# Changes at the interface of a nanobody against a DUF3158 family protein

## Sequences and site

The target was a DUF3158 family protein; the sequence used may be one domain of it.

Target sequence: MNEFYKDEYANTLSSTDYQFAKQHLSLKGLLKPFKGKGEYEILLQEIESHLSRLENIAERLINDTRDKLPIKYLPFYLKKRRLSNGSVYLSWKYKKIVIVDGKTSRTEIEGKRLILDALEQNNLSHEDKNFIRQLEIDRLTLNFQMRVCIRIRHLINEMLPKFDELNTN

The binder was a nanobody (VHH) of 119 residues.

Starting nanobody: QVKLQESGGGLVQPGGSLRLSCASSVPLSRIFAMGWYRQAPGKQRELVAGISVFGSTNYADSVKGRFTISRDDAKNTVFLQMNSLTTEDTAVYYCNAALFVEERIQNYWGQGTQVTVSS

The predicted pose of the binder on its target:
């Protein structure tokens, strides 16, 4: 059943992990009067939990594209990058095939148009194009959600010491 | 460079069958998508059948049920089995391969093989 992995992948950002993240992270408390830093410390803990879940999903996506999906044989792959703020970011890379003195060699470059070029091929089925679109949507969604969580964590961490200063010596 | 060599064309009577072959100079596993296109005199080249690295096939409506695209990775060859041929299938048939080269997809074409369906 060579198409089994397409069904397995279709559940990578399935309702369970994604709906859990949506239901347990709320930004409403950020617009309420301050009632004590404990509410923001709880939000910080929830954000750390969500980041851990998102990174697990990101690792699953990387592994599936490298090992299980038929694109594993092509010269492109999904790579995890760690930014200076510690966040995880997924980007497409592919190995550039270069001929030097009649010999083939490889180097890594950014795959900036990879998905768009694939979607433009007339000899791809509609089902293949939909799968490729969903794969890219998942990458973009993961990157966005992780970035939002990191930015909120950063803002809370900047704010909390300022409240401590009002209570300090 | 990628080289594609078609074979199997020829003259056939209506209702007959032909099998086209396209041999690739590179492993099929490196090819994102392959296909057969055809061009009749005075007409634009049109997709007949495609097969992707995912194993999915794609057919023009005019050939569905009559033509079958397949691949043999061990032989680096893609086939087009053409059954129930009609005179409207008369055309030059071209093999196409799409590969990722650098940051872009490049399309490579064979020289074509003539298929003629006539009494």
């Amino acid at each position: 059943m060579n198409e089994f992995y397409k069904d397995e992948y279709a559940n990578t950002l399935s309702s369970t992990d994604y709906q859990f993240a949506k239901q347990h992270l709320s930004l409403k408390g950020l617009l309420k009067p301050f009632k004590g830093k404990g509410e923001y410390e709880i939000l910080l803990q929830e954000i750390e939990s969500h980041l851990s879940r998102l990174e697990n999903i990101a690792e699953r996506l990387i592994n599936d594209t490298r090992d299980k999906l038929p694109i594993k044989y092509l010269p492109f792959y999904l790579k995890k990058r760690r930014l200076s703020n510690g966040s995880v970011y997924l980007s497409w890379k592919y190995k550039k095939i270069v001929i030097v003195d009649g010999k083939t060699s490889r180097t890594e470059i950014e795959g900036k148009r990879l998905i768009l070029d694939a979607l433009e091929q007339n000899n791809l089925s509609h089902e293949d194009k939909n799968f490729i679109r969903q794969l890219e949507i998942d990458r973009l969604t993961l990157n966005f959600q992780m970035r939002v969580c990191i930015r909120i964590r950063h803002l809370i961490n900047e704010m909390l010491p300022k409240f401590d200063e009002l209570n300090t010596n | 460079q990628v080289k594609l060599q078609e074979s199997g064309g020829g003259l056939v009577q209506p209702g007959g069958s032909l099998r086209l072959s396209c041999a690739s100079s590179v492993p099929l596993s490196r090819i994102f998508a392959m296909g057969w296109y055809r061009q009749a005199p005075g007409k634009q080249r049109e997709l007949v059948a495609g097969i992707s690295v995912f194993g999915s096939t794609n057919y023009a409506d005019s050939v569905k049920g009559r033509f079958t695209i397949s691949r043999d990775d061990a032989k680096n060859t893609v086939f087009l089995q053409m059954n129930s041929l009609t005179t409207e299938d008369t055309a030059v048939y071209y093999c196409n391969a799409a590969l990722f080269v650098e940051e872009r997809i490049q399309n490579y074409w064979g020289q074509g093989t003539q298929v003629t369906v006539s009494s």

Residues are numbered sequentially along each chain as shown, so nanobody positions may differ from those in standard antibody schemes. Structures and effects on binding alike were computed, the latter from a structure prediction model's scoring of the interface; nothing was measured.

The site on the target combined greasy and polar ground. Helices supplied P70, I71, L114, A118, F131 and I132, along with the charged residues R113, D117 and D128. Strands supplied F76, Y94, K96 and I109, and loops supplied L74 and the polar stretch Q121, N122 and N123.

In the starting model, all three CDRs of the nanobody took part. In CDR1, F32 lay against the target's L74, A118, Q121, L124 and I132. In CDR2, F54 sat among P70, I71, D128, F131 and I132, while S52 and S56 each hydrogen-bonded to D128. In CDR3, F100 met F76 and L114, E102 formed a salt bridge with K96, R104 formed one with D117, and I105 covered D117, A118 and Q121. Each mutant below was built on the running best, meaning the best-scoring design up to that point.

## I31->F

The first mutant carried I31->F, in CDR1 of the nanobody. It was inferior by the score, and the starting design remained the running best. I31 had only grazed the target's L74, and F31 made no lasting contact with the target at all. The larger aromatic ring therefore brought no visible benefit, though the contacts do not explain why it should cost anything.

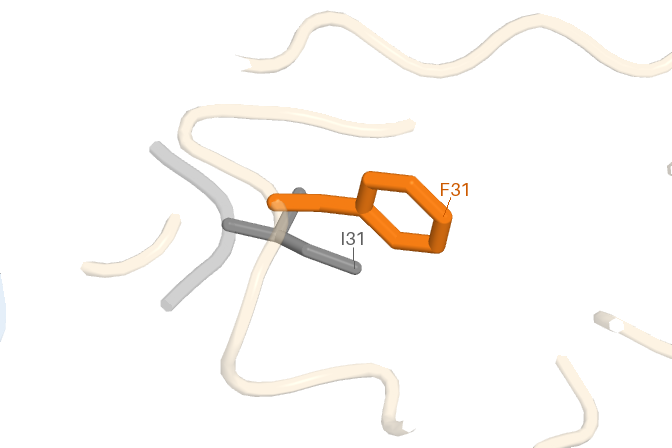
Close-up of I31->F in the nanobody, with the old side chain in gray and the new one in orange; target residues are blue in these views, but none is close enough to be drawn here. In every panel, a dashed line is a polar contact in that particular model; only those that persist from model to model count as bonds in the text.

## G35->N

The next change was G35->N, also in CDR1. The calculation disfavored it by a wide margin, and it was not kept. G35 had just touched the target's N123, and the asparagine could not be placed with any confidence. One plausible reason is size: glycine has no side chain, so any replacement has to find room.

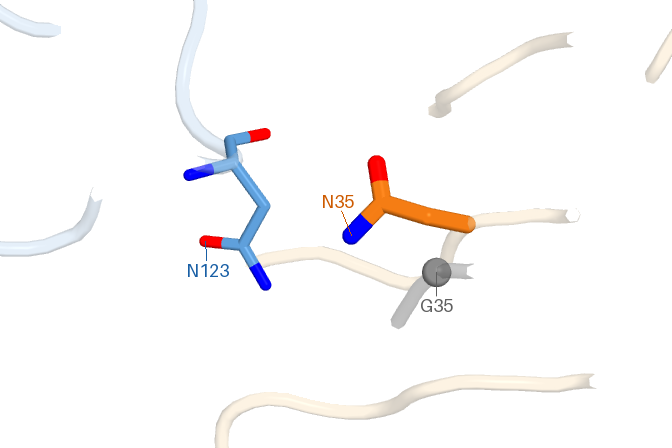
Close-up of G35->N in the nanobody, with the target's N123.

## E103->A

In CDR3, E103->A shortened an acidic side chain to a methyl group. The mutant outperformed the starting design in silico and became the running best. E103 had rested on the target's I109; A103 kept that contact and added Y94. Elsewhere, F54 gained L69 but lost I71, A98 reached Q121, and I105 reached L114. The gain may reflect the removal of a charge from beside the greasy I109.

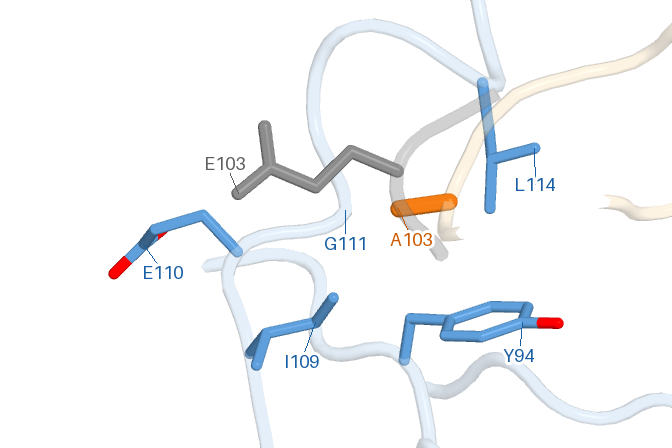
Close-up of E103->A in the nanobody, with the target's Y94, I109, E110, G111 and L114.

## A33->Y

A33->Y placed a large aromatic side chain in CDR1. The result was a predicted loss, and the design with A103 was retained. A33 had only brushed the target's N123, whereas Y33 lay firmly against it. Over in CDR2, however, F54 lost P70, S56 lost a hydrogen bond to S125, and N58 lost its contact with S125. The added bulk may have disturbed the fit of the neighboring loop.

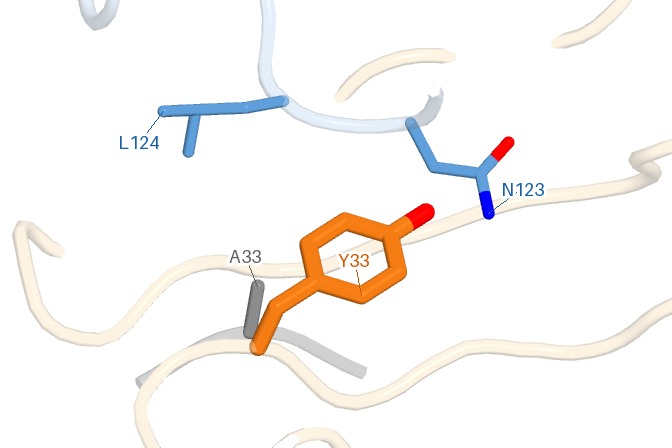
Close-up of A33->Y in the nanobody, with the target's N123 and L124.

## G50->D

At the start of CDR2, G50->D replaced a bare glycine with an acidic residue. This mutant underperformed the running best heavily in silico and was dropped. The new side chain did press on the target's N123, which G50 had barely met, but F54 lost L69 and S56 lost its hydrogen bond to S125. D50 brought both bulk and a negative charge, and no salt bridge appeared to repay them.

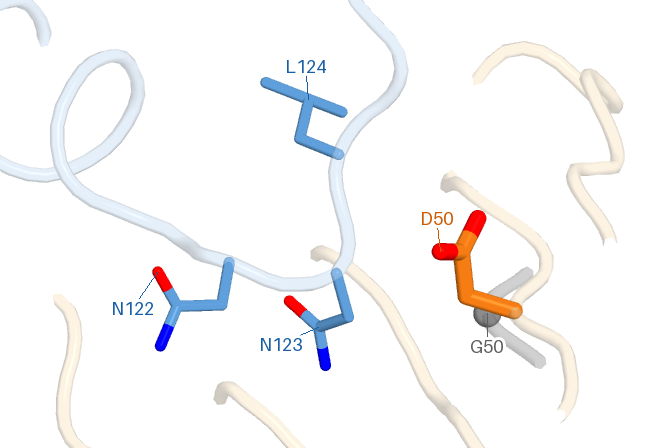
Close-up of G50->D in the nanobody, with the target's N122, N123 and L124.

## S52->L

S52->L exchanged a small polar CDR2 residue for a greasy one. A large predicted loss followed, leaving the running best as it was. S52 had hydrogen-bonded to the target's D128; L52 rested on L124 instead. Y37 picked up N122, while F32 lost A118 and Q121 and F54 lost L69. The likeliest reason is that leucine's side chain cannot form a hydrogen bond and so left the acidic D128 without this partner.

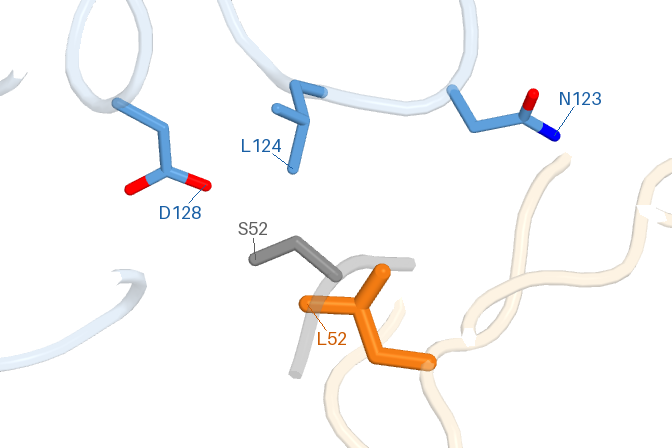
Close-up of S52->L in the nanobody, with the target's N123, L124 and D128.

## I105->Y

I105->Y put an aromatic ring bearing a hydroxyl group near the end of CDR3. By the score it was far inferior, and I105 was retained. I105 had touched the target's L114, D117, A118 and Q121, and its backbone had hydrogen-bonded to D117. Y105 kept three of those contacts but lost L114 and the backbone hydrogen bond. F32, F54 and A98 each lost a contact as well. Tyrosine was probably too large to sit here without disturbing that backbone bond.

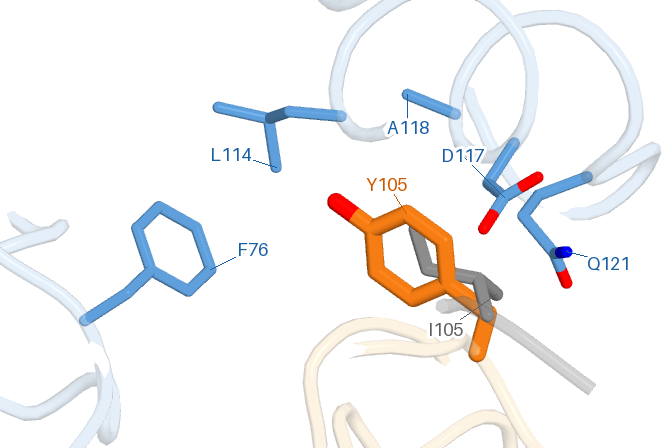
Close-up of I105->Y in the nanobody, with the target's F76, L114, D117, A118 and Q121.

## V53->D

V53->D introduced an acidic side chain at the tip of CDR2. The calculation disfavored it strongly, and the change was not carried forward. V53 had lain against the target's L74, whereas the model gave no reliable placement for D53. A negative charge is a poor match for a leucine, which may be the reason.

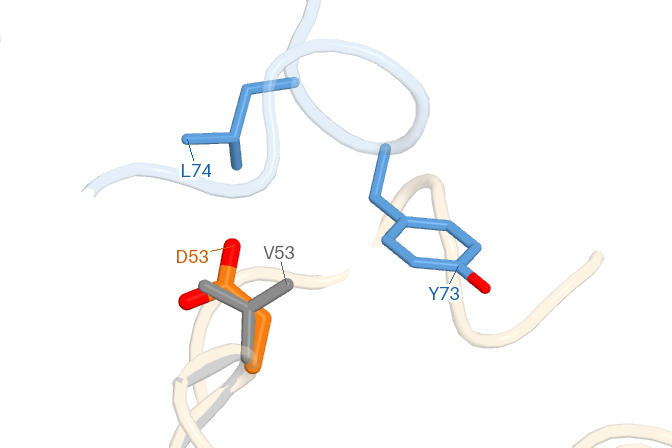
Close-up of V53->D in the nanobody, laid onto the earlier design's pose, with the target's Y73 and L74.

## F32->T + R104->I + N107->S

Three changes came together here: F32->T in CDR1, with R104->I and N107->S in CDR3. The mutant was far worse in prediction than the running best, which stood. F32 had covered the target's A118, Q121 and L124, while T32 reached only L74. R104 had formed a salt bridge with D117, and I104 had no steady contact. N107 had hydrogen-bonded to Q121, and S107 did not. Some contacts appeared elsewhere, including a backbone hydrogen bond from A33 to N123. An aromatic surface, a charge pair and a hydrogen bond were lost at once, so the damage cannot be apportioned.

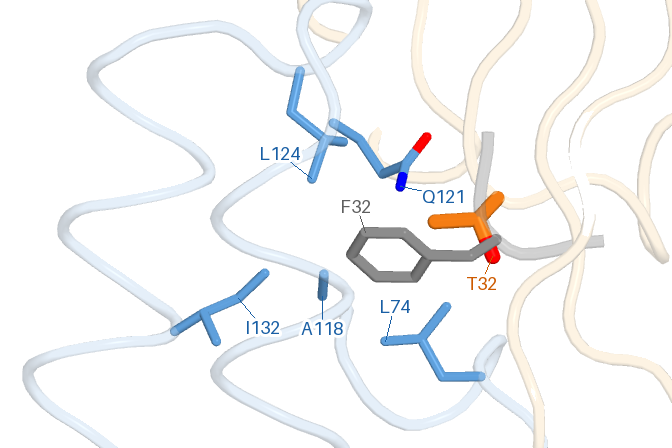
Close-up of F32->T in the nanobody, with the target's L74, A118, Q121, L124 and I132.

## V53->I

V53->I lengthened the greasy side chain at the tip of CDR2 by one carbon. The score was essentially unchanged, and V53 was kept. Both side chains rested on the target's L74, and no other contact shifted. Two residues so alike in shape and polarity would be expected to behave similarly.

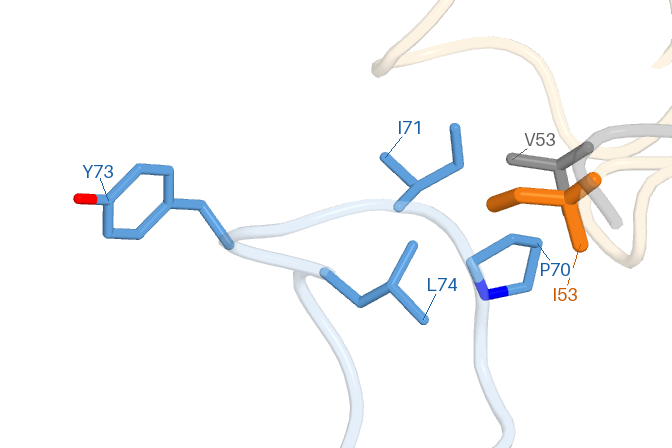
Close-up of V53->I in the nanobody, with the target's P70, I71, Y73 and L74.

## I105->L

I105->L kept the size and greasiness of the CDR3 side chain but moved its branch point. It was favored by the calculation and became the running best, joining A103. L105 held the backbone hydrogen bond to the target's D117 and the contacts with D117 and Q121, while those with L114 and A118 fell away. Elsewhere, F32 gained I132, the backbone of M34 hydrogen-bonded to N123, and F54 reached Y5; F32 and A98 lost Q121, and F54 lost L69. With contacts both gained and lost, the list does not clearly account for the improvement.

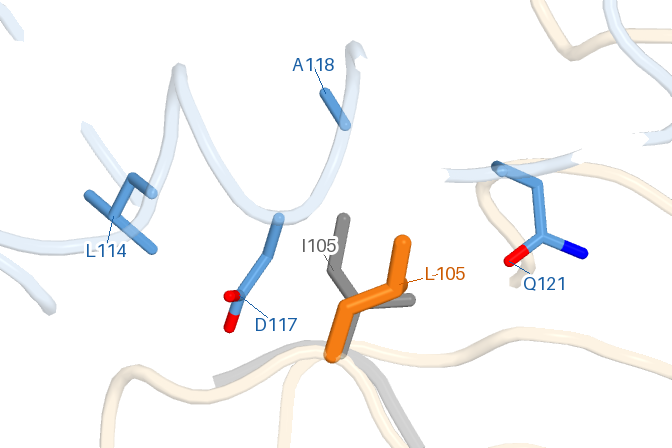
Close-up of I105->L in the nanobody, with the target's L114, D117, A118 and Q121.

## R30->Y

In CDR1, R30->Y traded a basic side chain for an aromatic one. The change brought a predicted loss, so R30 stayed. R30 had merely skimmed the target's L74, while Y30 settled against Y73. The only contact lost elsewhere was that of F54 with Y5. The contacts alone do not explain the result, since the residue itself appeared better engaged than before.

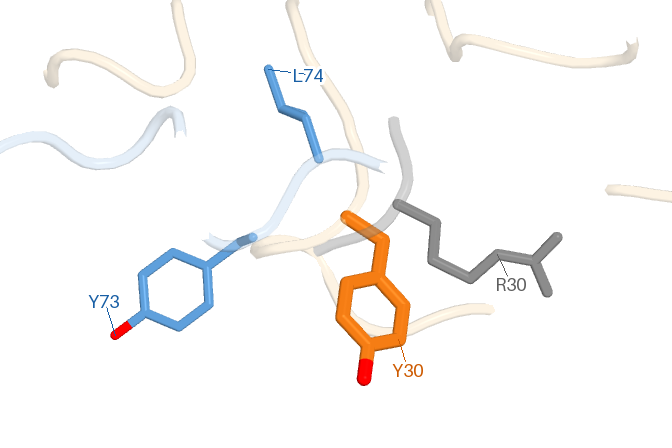
Close-up of R30->Y in the nanobody, with the target's Y73 and L74.

## L105->M

L105->M tested a straighter greasy side chain at the same CDR3 position. The calculation separated the two hardly at all, and L105 remained. M105 kept the backbone hydrogen bond to the target's D117 along with the contacts to D117 and Q121, and added A118. A98 regained Q121, while M34 lost its backbone hydrogen bond to N123. Methionine and leucine are similar in size and polarity, which fits the near tie.

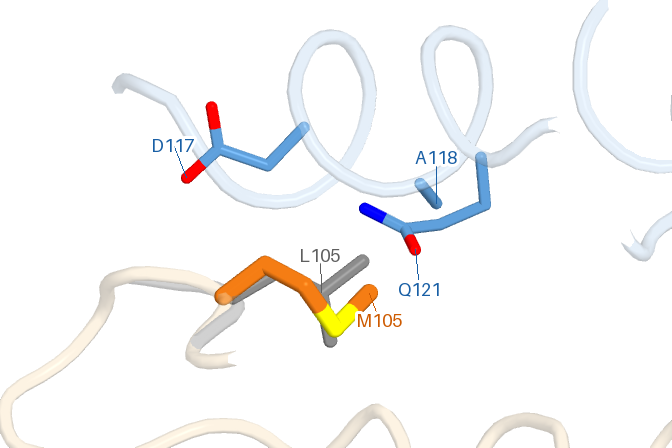
Close-up of L105->M in the nanobody, with the target's D117, A118 and Q121.

## R104->S

R104->S replaced a long basic side chain in CDR3 with a short neutral one. The mutant was inferior by the score, and the running best was unchanged. R104 had formed a salt bridge with the target's D117 despite lying close to the like-charged R113. S104 only grazed L114 and D117. N58 gained a hydrogen bond to the backbone of N122, but F54 lost Y5. Loss of the charge pair with D117 is the likely cause.

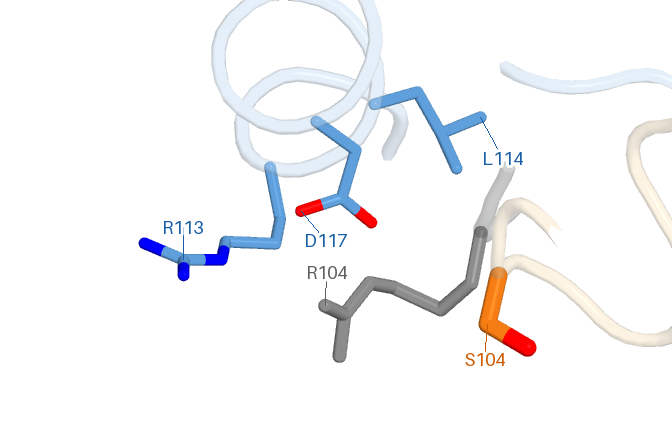
Close-up of R104->S in the nanobody, with the target's R113, L114 and D117.

## V53->K

V53->K brought a basic side chain to the tip of CDR2. It underperformed in silico, and V53 was retained. V53 had lightly touched the target's P70 and L74, whereas K53 lay against Y73 and hydrogen-bonded to its backbone. F32 gained L74 and A33 gained N123, but M34 lost its backbone hydrogen bond to N123 and L47 lost its contact there. A charge beside P70 and L74 may have cost more than the new hydrogen bond returned.

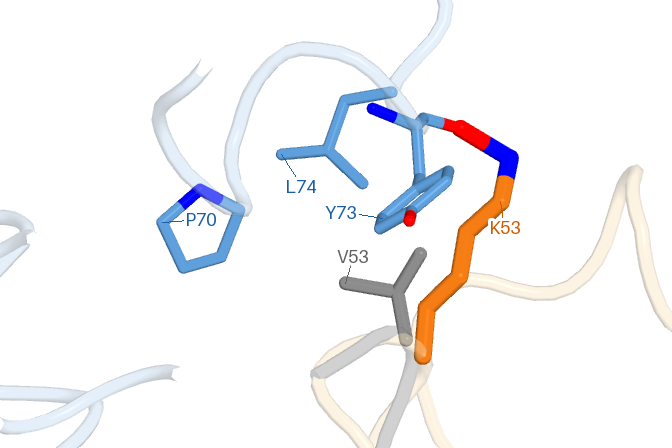
Close-up of V53->K in the nanobody, with the target's P70, Y73 and L74.

## R30->N + S56->G + A103->E

This mutant combined R30->N in CDR1, S56->G in CDR2 and A103->E in CDR3. It was strongly disfavored by the calculation and was discarded. N30 made no steady contact, and G56 lost the hydrogen bond S56 had made to the target's S125. E103 kept I109 but lost Y94, while neighboring E102 lost both its backbone hydrogen bond to Y94 and its salt bridge with K96. Since E103->A alone had been a predicted gain, restoring the glutamate probably contributed, but the three effects were not separated.

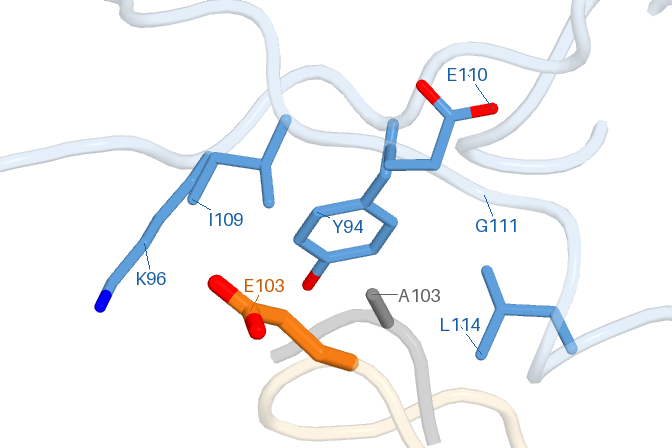
Close-up of A103->E in the nanobody, with the target's Y94, K96, I109, E110, G111 and L114.

## F32->L + G35->N + N58->S

F32->L and G35->N in CDR1 were joined by N58->S in CDR2. The predicted loss was large, and none of the three was adopted. L32 kept the target's A118 and L124 but gave up I132. N35 pressed on N123, S58 lost S125, and M34 lost its backbone hydrogen bond to N123. G35->N had been heavily disfavored by itself, so it is a likely contributor; the shares of the other two remain unknown.

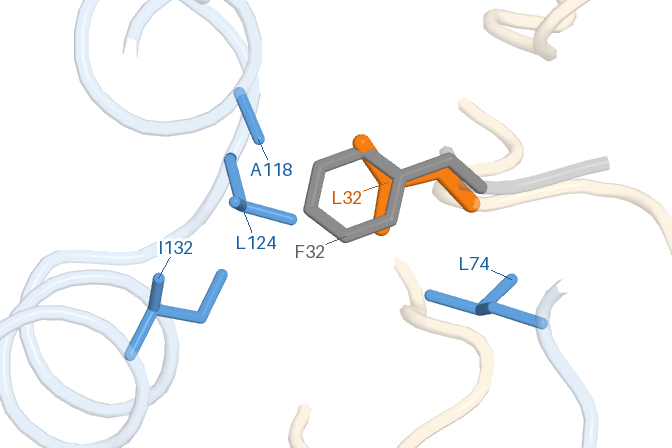
Close-up of F32->L in the nanobody, with the target's L74, A118, L124 and I132.

## S29->K + S56->T + F100->Y

S29->K in CDR1, S56->T in CDR2 and F100->Y in CDR3 were made together. The combination was superior by the score and became the running best. K29 rested on the target's Y73, which S29 had only brushed. T56 hydrogen-bonded to D128, where S56 had bonded to S125. Y100 kept F76, L114 and the backbone hydrogen bond to Y94, lost P75, and gained a side-chain hydrogen bond to the backbone of L114. M34 lost its backbone hydrogen bond to N123. The new polar contacts may have helped, but no single change can be credited.

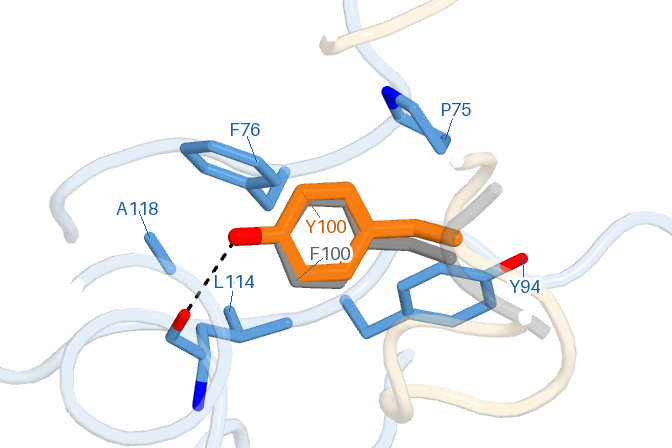
Close-up of F100->Y in the nanobody, with the target's P75, F76, Y94, L114 and A118.

## The best design

The overall best was this last mutant, which carried S29->K, S56->T, F100->Y, E103->A and I105->L relative to the start. It was predicted to be far superior to the starting nanobody, with a confidently modelled interface. Whether it binds in reality is unknown.

Best nanobody: QVKLQESGGGLVQPGGSLRLSCASSVPLKRIFAMGWYRQAPGKQRELVAGISVFGTTNYADSVKGRFTISRDDAKNTVFLQMNSLTTEDTAVYYCNAALYVEARLQNYWGQGTQVTVSS

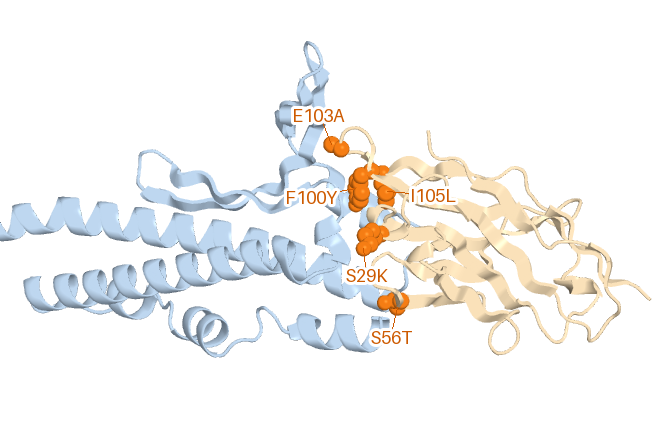
The whole final complex, with the target in pale blue, the nanobody in pale orange, and the side chains that differ from the start as orange spheres.

## What this target wants from a binder

The predictions favored a CDR3 that matched each patch of the target in kind. Position 103, beside the target's Y94 and I109, favored small, neutral alanine over glutamate. Position 104 favored arginine, which can pair with D117; serine was inferior. Position 105 favored a flexible, greasy side chain: leucine and methionine scored alike, isoleucine was weaker, and tyrosine far weaker. Tyrosine at 100 looked promising beside F76 and L114, but was tested only alongside other changes. E102, paired with K96, was never varied; its value is inferred from its contacts.

In CDR2, position 52 favored a small side chain able to hydrogen-bond to D128. Position 53 favored valine or isoleucine and tolerated neither acid nor base, with aspartate faring worse than lysine. Threonine at 56 belonged to a favorable combination and glycine to an unfavorable one, so a hydrogen-bonding residue is the reasonable, unproven choice. F54 filled the greasy pocket around P70, I71, F131 and I132 and was never replaced.

In CDR1, F32 is best kept: threonine and leucine appeared only in heavily disfavored combinations, which is suggestive rather than conclusive. Near N123, the predictions advise against added bulk, as tyrosine at 33, asparagine at 35 and aspartate at 50 all scored worse. New contacts were no guarantee of improvement either: Y30, Y33, D50 and K53 all touched the target more firmly than the residues they replaced, and all were predicted to bind less well.